# Designing a nanobody against a Flavobacterium nucleotidyltransferase domain-containing protein

Target sequence: MKNFEIYTKWISDNINSENFLLAFVFGSVVRNVENPNDCDLLLVTKLQTNSDLWKLMRMENEVLKQKFYTNFELELSIQLLSEEEFSEDLSFIKLTLKSPKILLINKLNIK

Starting nanobody: DVQLVESGGGLVQPGGSLRLSCAASESTVSKYWNAWYRQGPGEQRELVAVIGRYGFLYYADSVKGRFTISRDNAKNMVYLLMSNLRPEDTAVYYCNRPGGTPWGQGTQVTVSS

Here is the predicted structure of the unmutated complex.
């Protein structure tokens, strides 16, 4: 088995649960694919899209991606959604929610 | 549970300076966002400044260029240096972690000639 649990534990230790309503890892890393291209992370925040604090969070996410790459030589691909965007009936969100995933933060009680 | 205690308020003349302090009860200042808010008489509490986990900064337009948020991780302290103070800066100032901590009593800043 690929040791994808190293990635998810590192992410859990390096994100702040106070900032997010939902955080999960999905994609090829969760499906245990040999030599995944990246690690996919979805984050949902209470912050409004394009607010000044959203932009600050986006800058912090770039640092997180850099640290992840330094540790694993694997790209961390982050999708950052507001609560409003997450509640929209978008096909990407619906398909992602149906996919295998590892929940790191789940204040929204999804399955 | 972290407790945040504000201090350093007082009466100051317009154009003066003041440094507010926020003491954290735990060694966690560098782990979280830290923010200053203020509330003037009869007004809603408004966000003044934020320092993020990696040192990225936010300032409200009304204080940009005059106020500086900073922290000292070794002392578990967050500061707000206020310069060129104006009467409209008169308020109770609160430190907080967005999304996490109860509001303290705050510290009063009064700018008056």
């Amino acid at each position: 088995m690929k040791n994808f649990e190293i990635y998810t534990k590192w992410i859990s230790d390096n994100i702040n649960s106070e900032n997010f309503l939902l955080a999960f890892v999905f994609g090829s890393v969760v499906r245990n694919v040999e030599n995944p291209n990246d690690c996919d992370l979805l984050l949902v925040t209470k912050l409004q899209t394009n607010s000044d604090l959203w932009k600050l969070m986006r800058m912090e996410n770039e640092v997180l991606k850099q640290k992840f790459y330094t540790n694993f030589e694997l790209e961390l691909s982050i999708q950052l959604l507001s609560e409003e965007e997450f509640s929209e009936d978008l096909s990407f969100i619906k398909l992602t929610l149906k996919s295998p995933k590892i929940l790191l933060i789940n204040k929204l009680n999804i399955k | 549970d972290v407790q945040l205690v504000e201090s350093g308020g007082g009466l100051v003349q317009p154009g003066g300076s003041l440094r507010l302090s926020c003491a954290a009860s735990e060694s966690t200042v560098s782990k979280y966002w830290n923010a200053w808010y203020r509330q003037g008489p009869g007004e809603q509490r408004e966000l003044v400044a934020v320092i993020g986990r990696y040192g990225f900064l936010y300032y409200a337009d009304s204080v940009k260029g005059r106020f500086t948020i900073s922290r000292d991780n070794a002392k578990n302290m967050v500061y707000l240096l206020m310069s060129n103070l104006r009467p409209e800066d008169t308020a109770v100032y609160y430190c907080n972690r967005p999304g996490g901590t109860p509001w303290g009593q705050g510290t009063q800043v009064t700018v008056s000639s």

The site was a mostly helical surface of the target, with a polar stretch from Asp13 to Asn19 and a hydrophobic patch of Leu47, Leu53, Leu56, Met57, Met59, Val63 and Leu64. It also included the target's charged Asp52, Glu60 and Lys67.

All structures and outcomes here were computed rather than measured, so real binding may differ. Numbering is sequential along each chain and follows no antibody scheme. Mutated residues always belong to the binder, and each step started from the baseline, the best design up to that point.

## Step 1

Tyr32→Lys + Gly52→Tyr + Arg53→Tyr changed CDR1 and CDR2. Tyr32 had rested on target Asn16 and Glu18, Gly52 had grazed target Leu56 and Glu60, and Arg53 had hydrogen-bonded to target Asn14 and Glu60. Predicted target engagement fell far below the baseline. No reliable pose emerged, though a ring at position 52 may have crowded the target helix.

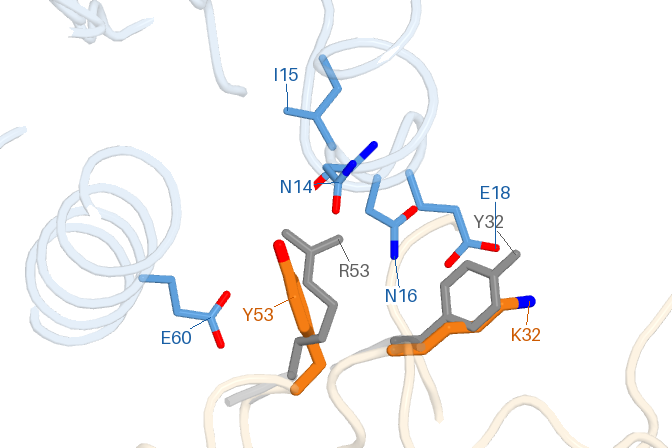
Arg53→Tyr and Tyr32→Lys laid onto the baseline pose near target Asn14, Asn16, Glu18 and Glu60, with old side chains gray, new ones orange and target residues blue. The close-ups each come from a single predicted structure, whose polar contacts are dashed; a bond that most other predictions lack is treated as absent in the text.

## Step 2

Tyr32→His + Tyr54→Asn + Gly100→Asp spanned all three CDRs. Tyr54 had lain against target Glu60, Val63 and Lys67, while Tyr32 and, faintly, Gly100 had met target Glu18. Carrying these mutations, the binder was predicted to bind far worse and could not be placed with confidence. Losing the ring at 54 or bringing an acid near target Glu18 could have contributed.

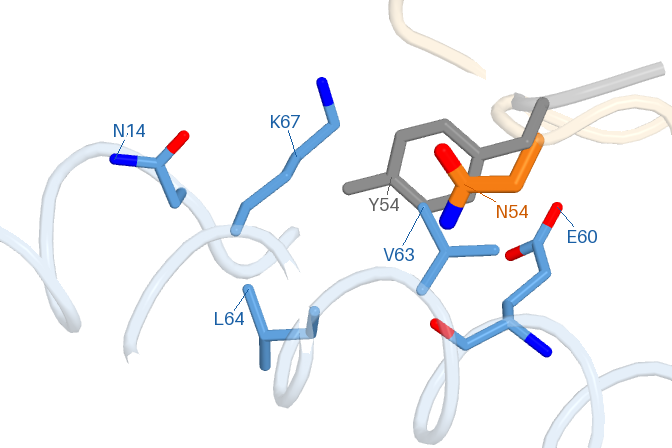
Tyr54→Asn laid onto the baseline pose beside target Glu60, Val63 and Lys67.

## Step 3

Tyr32→Leu + Tyr54→Trp replaced the rings on target Asn16 and Glu18 and on target Glu60, Val63 and Lys67, respectively. For this binder, the pair was predicted to hinder binding. Trp54 kept the tyrosine's contacts, while Leu32 reached only target Asn16. Either the lost contact or the bulkier indole may have been responsible.

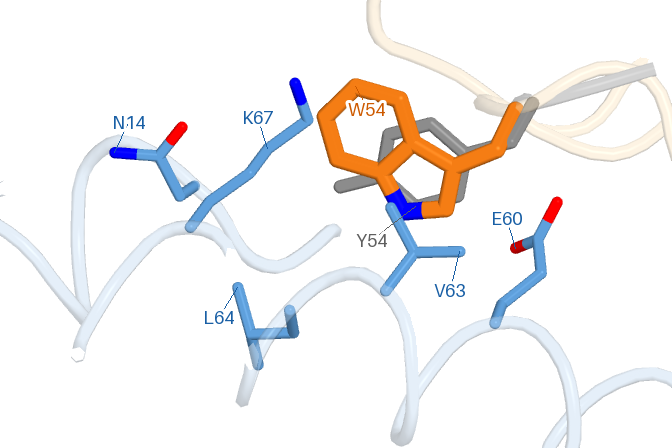
Tyr54→Trp beside target Glu60, Val63, Leu64 and Lys67.

## Step 4

Tyr32→Phe + Gly52→Arg + Tyr58→Phe removed two hydroxyls and enlarged the glycine beside target Leu56 and Glu60. Tyr58, in CDR2, had touched target Asp52 and Leu53. Modelled engagement dropped sharply, leaving no dependable pose. Arginine was the most drastic change and perhaps did not fit, despite the acid nearby.

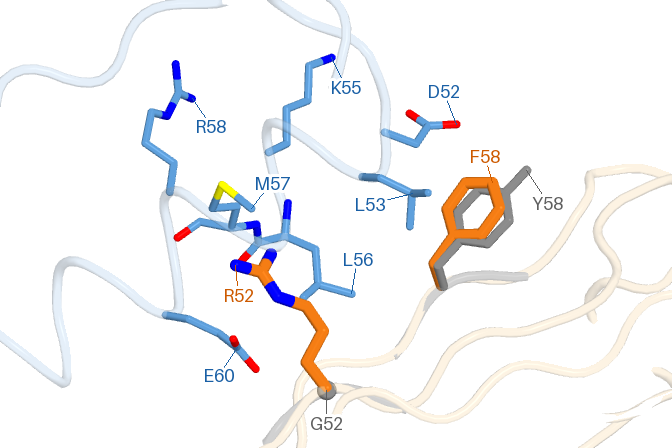
Tyr58→Phe and Gly52→Arg laid onto the baseline pose near target Asp52, Leu53, Leu56 and Glu60.

## Step 5

Trp33→Val + Val50→Lys altered two residues facing target Leu53. Trp33, in CDR1, had also covered target Leu47, Leu56 and Met57 and hydrogen-bonded to target Glu60. With these mutations, the binder was expected to bind far worse. Its placement was uncertain, plausibly because a broad nonpolar surface was lost and a charge arrived beside a leucine.

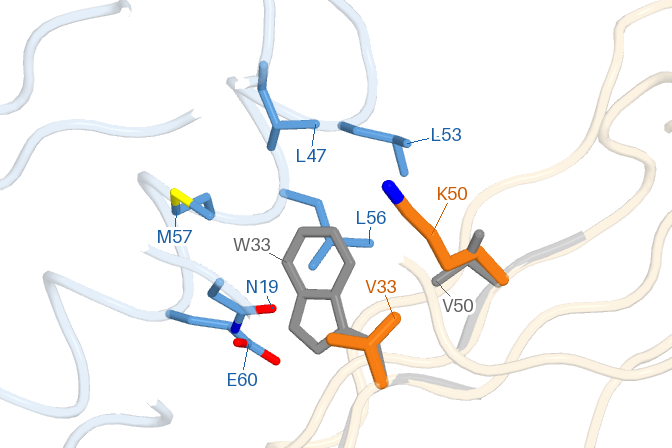
Trp33→Val and Val50→Lys laid onto the baseline pose near target Leu47, Leu53, Leu56 and Glu60.

## Step 6

Val29→Leu + Trp33→Phe changed a CDR1 residue with no lasting target contact and shrank the ring on the hydrophobic patch. The pair was predicted to hinder binding severely, and no trustworthy pose resulted. Phenylalanine may have been too small to replace the indole, although Leu29 could also have disturbed the loop.

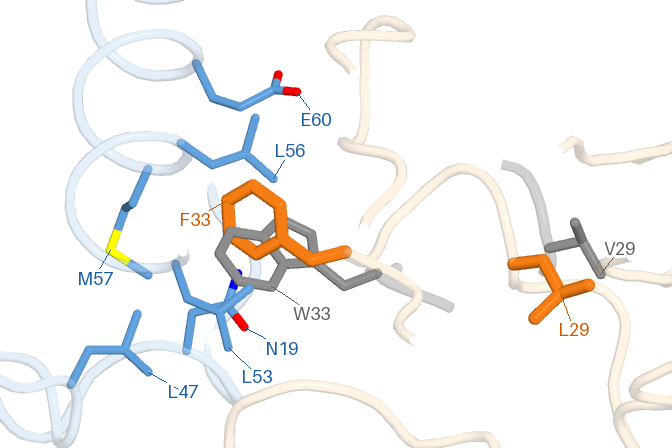
Trp33→Phe and Val29→Leu with target Leu53, Leu56, Met57 and Glu60.

## Step 7

Arg53→His + Tyr54→Leu + Tyr58→Pro replaced CDR2 residues whose partners included target Asn14, Val63 and Leu53, respectively. Computed engagement was greatly reduced. Without a reliable pose the cause stayed open, though proline could have distorted the binder's backbone.

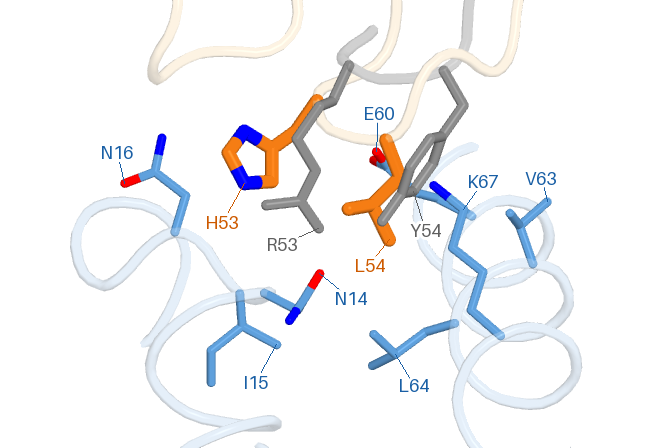
Tyr54→Leu and Arg53→His with target Asn14, Glu60, Val63 and Lys67.

## Step 8

Gly52→Tyr + Tyr54→Arg + Arg97→His changed two residues next to target Glu60 and a CDR3 residue that had brushed target Glu18. Carrying them, the binder was predicted to bind far worse, with no well-defined pose. As in steps 1 and 4, bulk at position 52 was one possible cause.

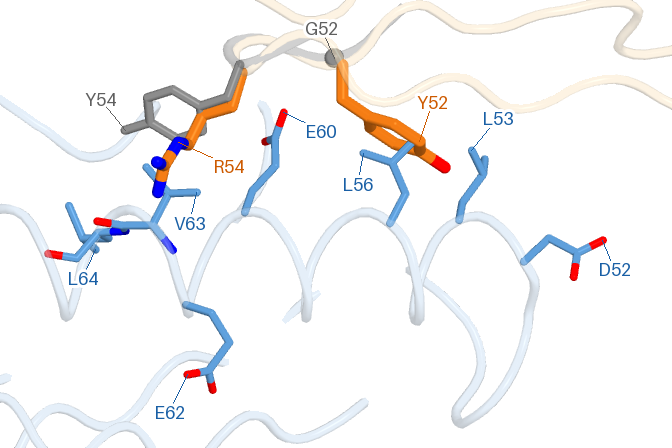
Tyr54→Arg and Gly52→Tyr laid onto the baseline pose near target Leu56, Glu60 and Val63.

## Step 9

Leu57→Met + Pro98→Phe + Gly99→Tyr changed one CDR2 and two CDR3 residues that had only skimmed target Leu56, Glu18 and Lys46, respectively. The set was predicted to help binding greatly and became the baseline.

Phe98 settled on target Leu47 and Leu53, and Tyr99 on target Glu18, Asn19, Lys46 and Leu47, while Met57 stayed peripheral. Binder Tyr54 reached target Leu64, and the binder backbone at 55 and 56 gained hydrogen bonds to target Glu60. Binder Trp33 gave up target Leu47, Leu53 and its hydrogen bond to Glu60. The gain probably came from CDR3 rings covering surface that proline and glycine could not reach.

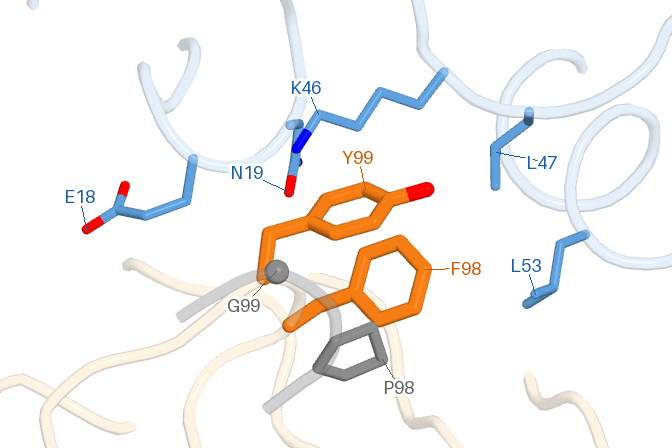
Gly99→Tyr and Pro98→Phe with target Glu18, Asn19, Lys46, Leu47 and Leu53.

## Step 10

In Trp33→Ile + Arg53→Gln + Tyr99→Phe, the tryptophan had touched target Asn19, Leu56, Met57 and Glu60, the arginine target Asn14 and Glu60, and the tyrosine the area around target Lys46. Predicted engagement fell far below the new baseline. Ile33 retained only target Asn19 and Gln53 lost target Asn14. Phe99 kept its contacts, which suggested that the other two mutations were the costly ones.

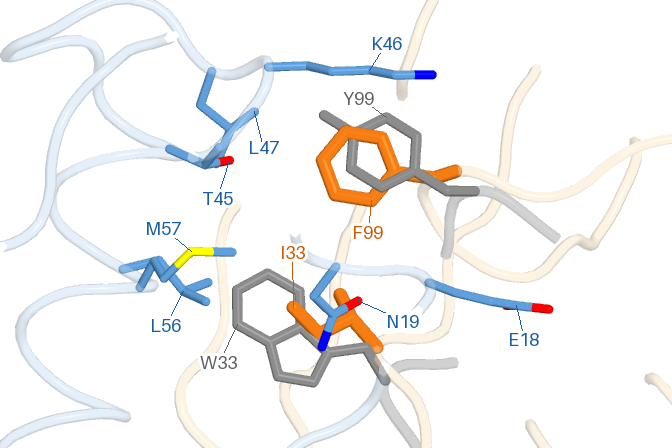
Tyr99→Phe and Trp33→Ile with target Glu18, Asn19, Lys46, Leu56 and Met57.

## Step 11

Gly52→Ala + Tyr54→Phe added a methyl beside target Glu60 and removed a hydroxyl from the ring on target Glu60, Val63, Leu64 and Lys67. Carrying both, the binder was predicted to bind better, and it became the baseline.

Ala52 now pressed against target Glu60, and Phe54 kept the tyrosine's contacts. Binder Leu47 and Val50 left target Leu53, and binder Gly55 lost its hydrogen bond. The methyl may have filled a small gap, or phenylalanine may have better suited its largely nonpolar neighbours.

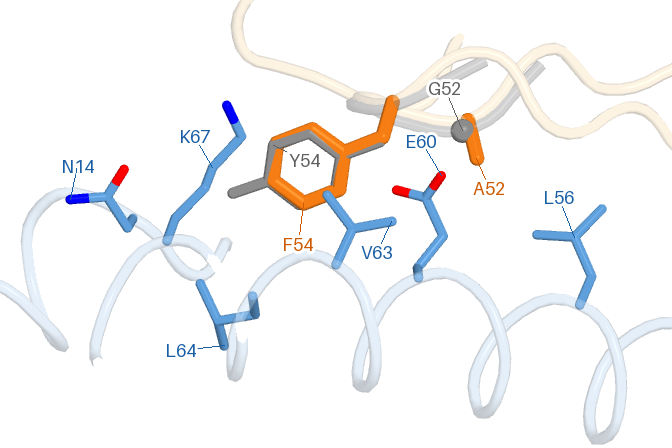
Tyr54→Phe and Gly52→Ala with target Leu56, Glu60, Val63 and Leu64.

## Step 12

In Tyr32→Asn + Tyr99→Leu + Gly100→Ala, Tyr32 had lain on target Asn16 and Glu18, Tyr99 had lain on target Glu18 and Lys46, and Gly100 had lacked a steady partner. For this binder, the set was predicted to help binding, and all three mutations were carried forward.

Asn32 hydrogen-bonded to target Asn16, while Leu99 and Ala100 made only glancing contacts. Binder Arg53 switched from the backbone of target Asn14 to that of Asp13, and binder Leu47 regained target Leu53. Better polar pairing may have outweighed the lost aromatic packing.

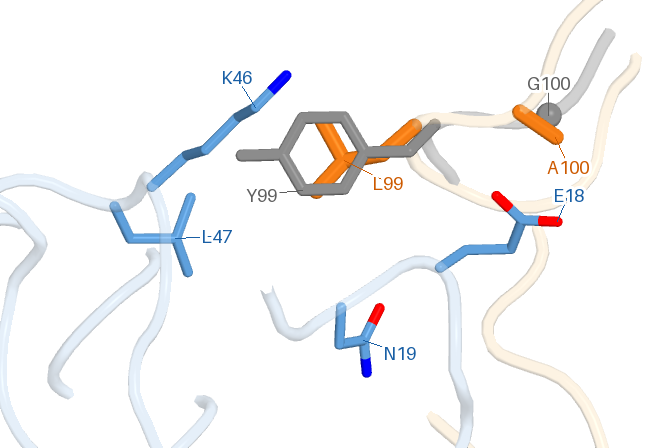
Tyr99→Leu and Gly100→Ala with target Glu18, Asn19 and Lys46.

## Step 13

Gly55→Tyr + Phe56→Tyr + Tyr58→Lys altered CDR2. Gly55 had grazed target Glu60, Phe56 had covered target Leu56, Met59, Glu60 and Val63, and Tyr58 had met target Asp52 and Leu53. Modelled engagement was much reduced. Lys58 formed a salt bridge with target Asp52, but Tyr56 lost target Val63 and binder Lys31 lost its hydrogen bond to target Asn16. The new charge pair apparently could not compensate.

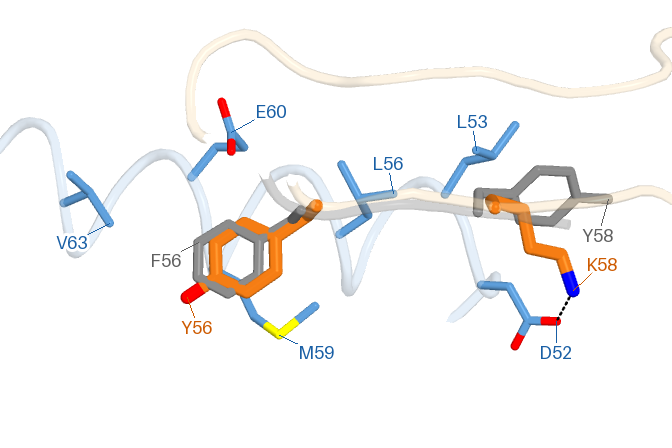
Phe56→Tyr and Tyr58→Lys with target Asp52, Leu53, Met59 and Val63.

## Step 14

Phe56→Glu + Tyr58→Leu + Leu99→Ile replaced the same two rings along the target helix and a residue skimming target Glu18 and Asn19. With these mutations, the binder was expected to bind far worse. Leu58 touched target Asp52 and Leu56, and Ile99 reached target Lys46. Glu56 packed only against target Leu56 and sat near target Glu60, so charge repulsion probably compounded the lost packing.

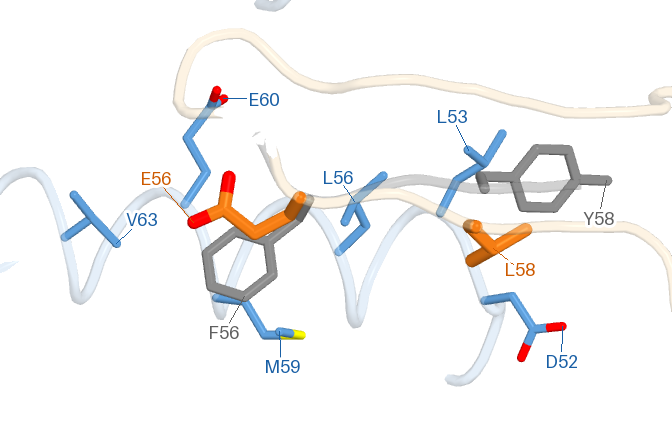
Phe56→Glu and Tyr58→Leu with target Asp52, Leu56 and Glu60.

## Step 15

Arg53→Phe + Gly55→Ser + Phe56→Leu changed three neighbours of target Glu60, of which Arg53 had also hydrogen-bonded to target Asp13 and Asn14. The set was predicted to hinder binding. Phe53 lay on target Asn14 and Ile15 without those two bonds. Binder Leu56 gained a backbone bond to target Glu60 but lost target Leu56 and Val63. The losses at either position could explain the decline.

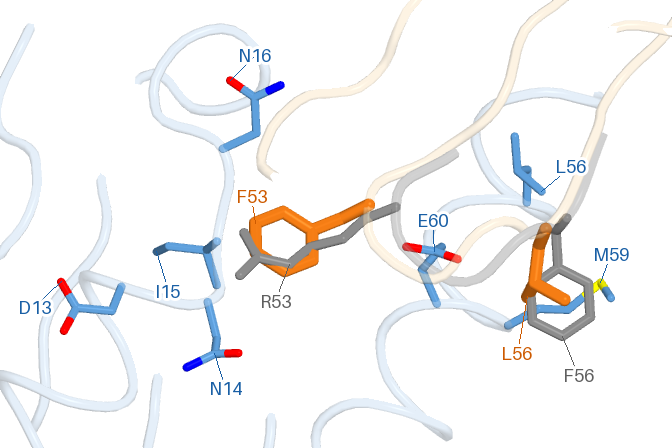
Arg53→Phe and Phe56→Leu with target Asp13, Asn14, Met59 and Glu60.

## Step 16

Phe54→Pro + Phe56→Thr + Tyr58→Val removed three rings that had lined the target helix from Asp52 to Lys67. Computed engagement fell steeply, and no credible pose remained. The smaller side chains probably covered too little, and proline lacks the backbone NH needed to donate a hydrogen bond to target Glu60.

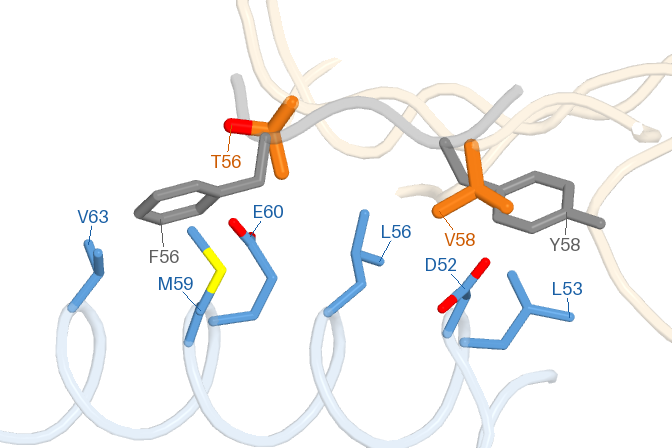
Phe56→Thr and Tyr58→Val with target Leu53, Leu56, Met59 and Val63.

## Step 17

Ala52→Met + Gly55→Asn + Phe98→Ile enlarged two residues beside target Glu60 and replaced the ring on target Leu47 and Leu53. Carrying them, the binder was predicted to bind far worse. Met52 shifted to target Leu56, Asn55 had no stable partner, and Ile98 kept only target Leu53. Binder Trp33 regained its original contacts, but binder Phe54 lost target Leu64 and its bond to Glu60, suggesting that the added bulk displaced CDR2.

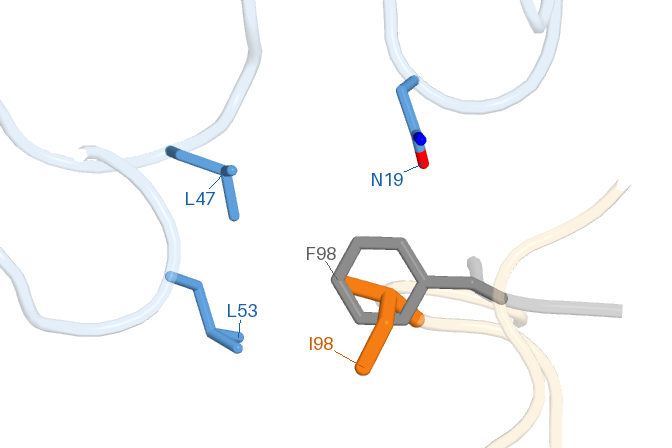
Phe98→Ile with target Asn19, Leu47 and Leu53.

## Step 18

Arg53→Ser + Phe98→Tyr shortened the side chain reaching target Asp13 and Asn14 and added a hydroxyl to the ring on target Leu47 and Leu53. The pair was expected to hinder binding. Ser53 kept only the backbone bond to target Glu60, and Tyr98 touched only target Leu53. Serine was probably too short, and the hydroxyl may have suited the leucines poorly.

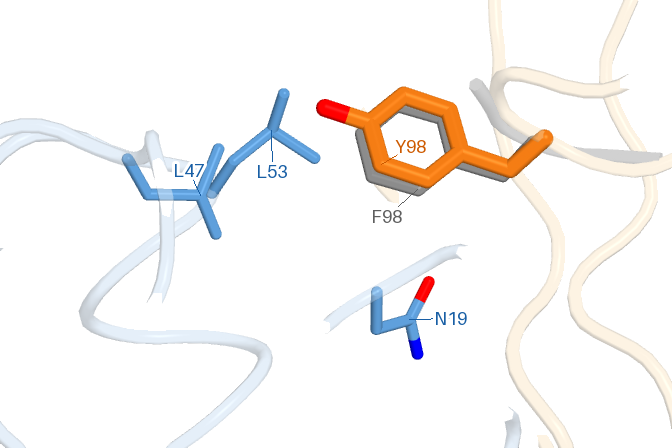
Phe98→Tyr with target Asn19, Leu47 and Leu53.

## Step 19

Asn32→Arg + Arg53→His + Phe98→Gln replaced the partners of target Asn16, of target Asp13 and Asn14, and of target Leu47 and Leu53. Predicted engagement was lower than the baseline's. Arg32 kept the hydrogen bond and added a salt bridge to target Glu18. However, His53 retained only its backbone bond to target Glu60 and Gln98 made only faint contacts, losses that likely outweighed the gain.

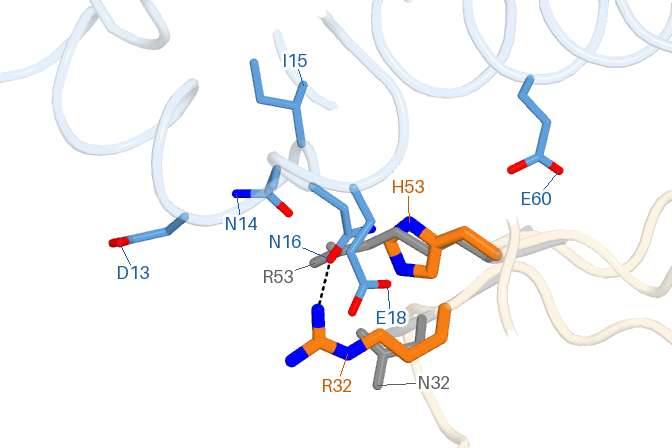
Arg53→His and Asn32→Arg with target Asp13, Asn14, Asn16 and Glu18.

## The resulting design

The best design overall came from step 12: DVQLVESGGGLVQPGGSLRLSCAASESTVSKNWNAWYRQGPGEQRELVAVIARFGFMYYADSVKGRFTISRDNAKNMVYLLMSNLRPEDTAVYYCNRFLATPWGQGTQVTVSS

It carried Tyr32→Asn + Gly52→Ala + Tyr54→Phe + Leu57→Met + Pro98→Phe + Gly99→Leu + Gly100→Ala. It was predicted to bind far better than the starting nanobody, with a confidently modelled interface.

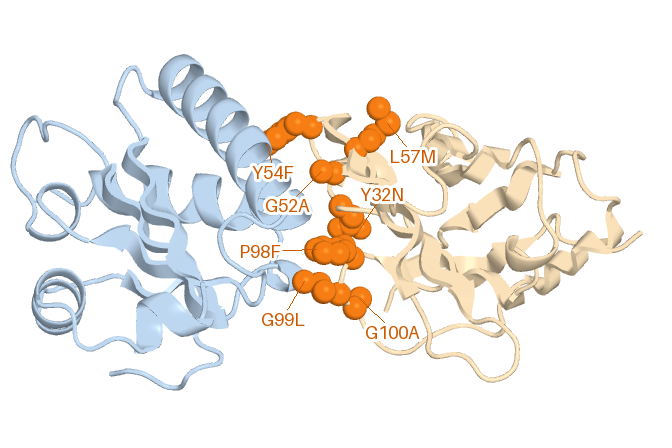
The whole final complex, with the target pale blue, the binder pale orange and side chains that differ from the start as orange spheres.

## What the predictions favored

Mutations always came in groups, so preferences at single positions are inferences. On the target's hydrophobic patch, the predictions favored aromatic binder residues: Trp33, Phe54, Phe56 and Tyr58 along the helix, and Phe98 on target Leu47 and Leu53. They also favored a small residue at binder position 52, next to the backbone hydrogen bonds from positions 53 and 54 to target Glu60.

The polar stretch suited hydrogen-bonding partners. Binder Arg53 reached target Asp13 and Asn14, binder Asn32 and the Lys31 backbone met target Asn16, and binder Arg97 formed a salt bridge with target Glu18. Binder position 99 did not need to stay aromatic.

In the binder, the predictions argued against bulk at 52, shrinking Trp33, replacing Arg53, Phe56 or Phe98, and placing an acid near target Glu60. New salt bridges did not rescue designs that gave up existing packing and hydrogen bonds.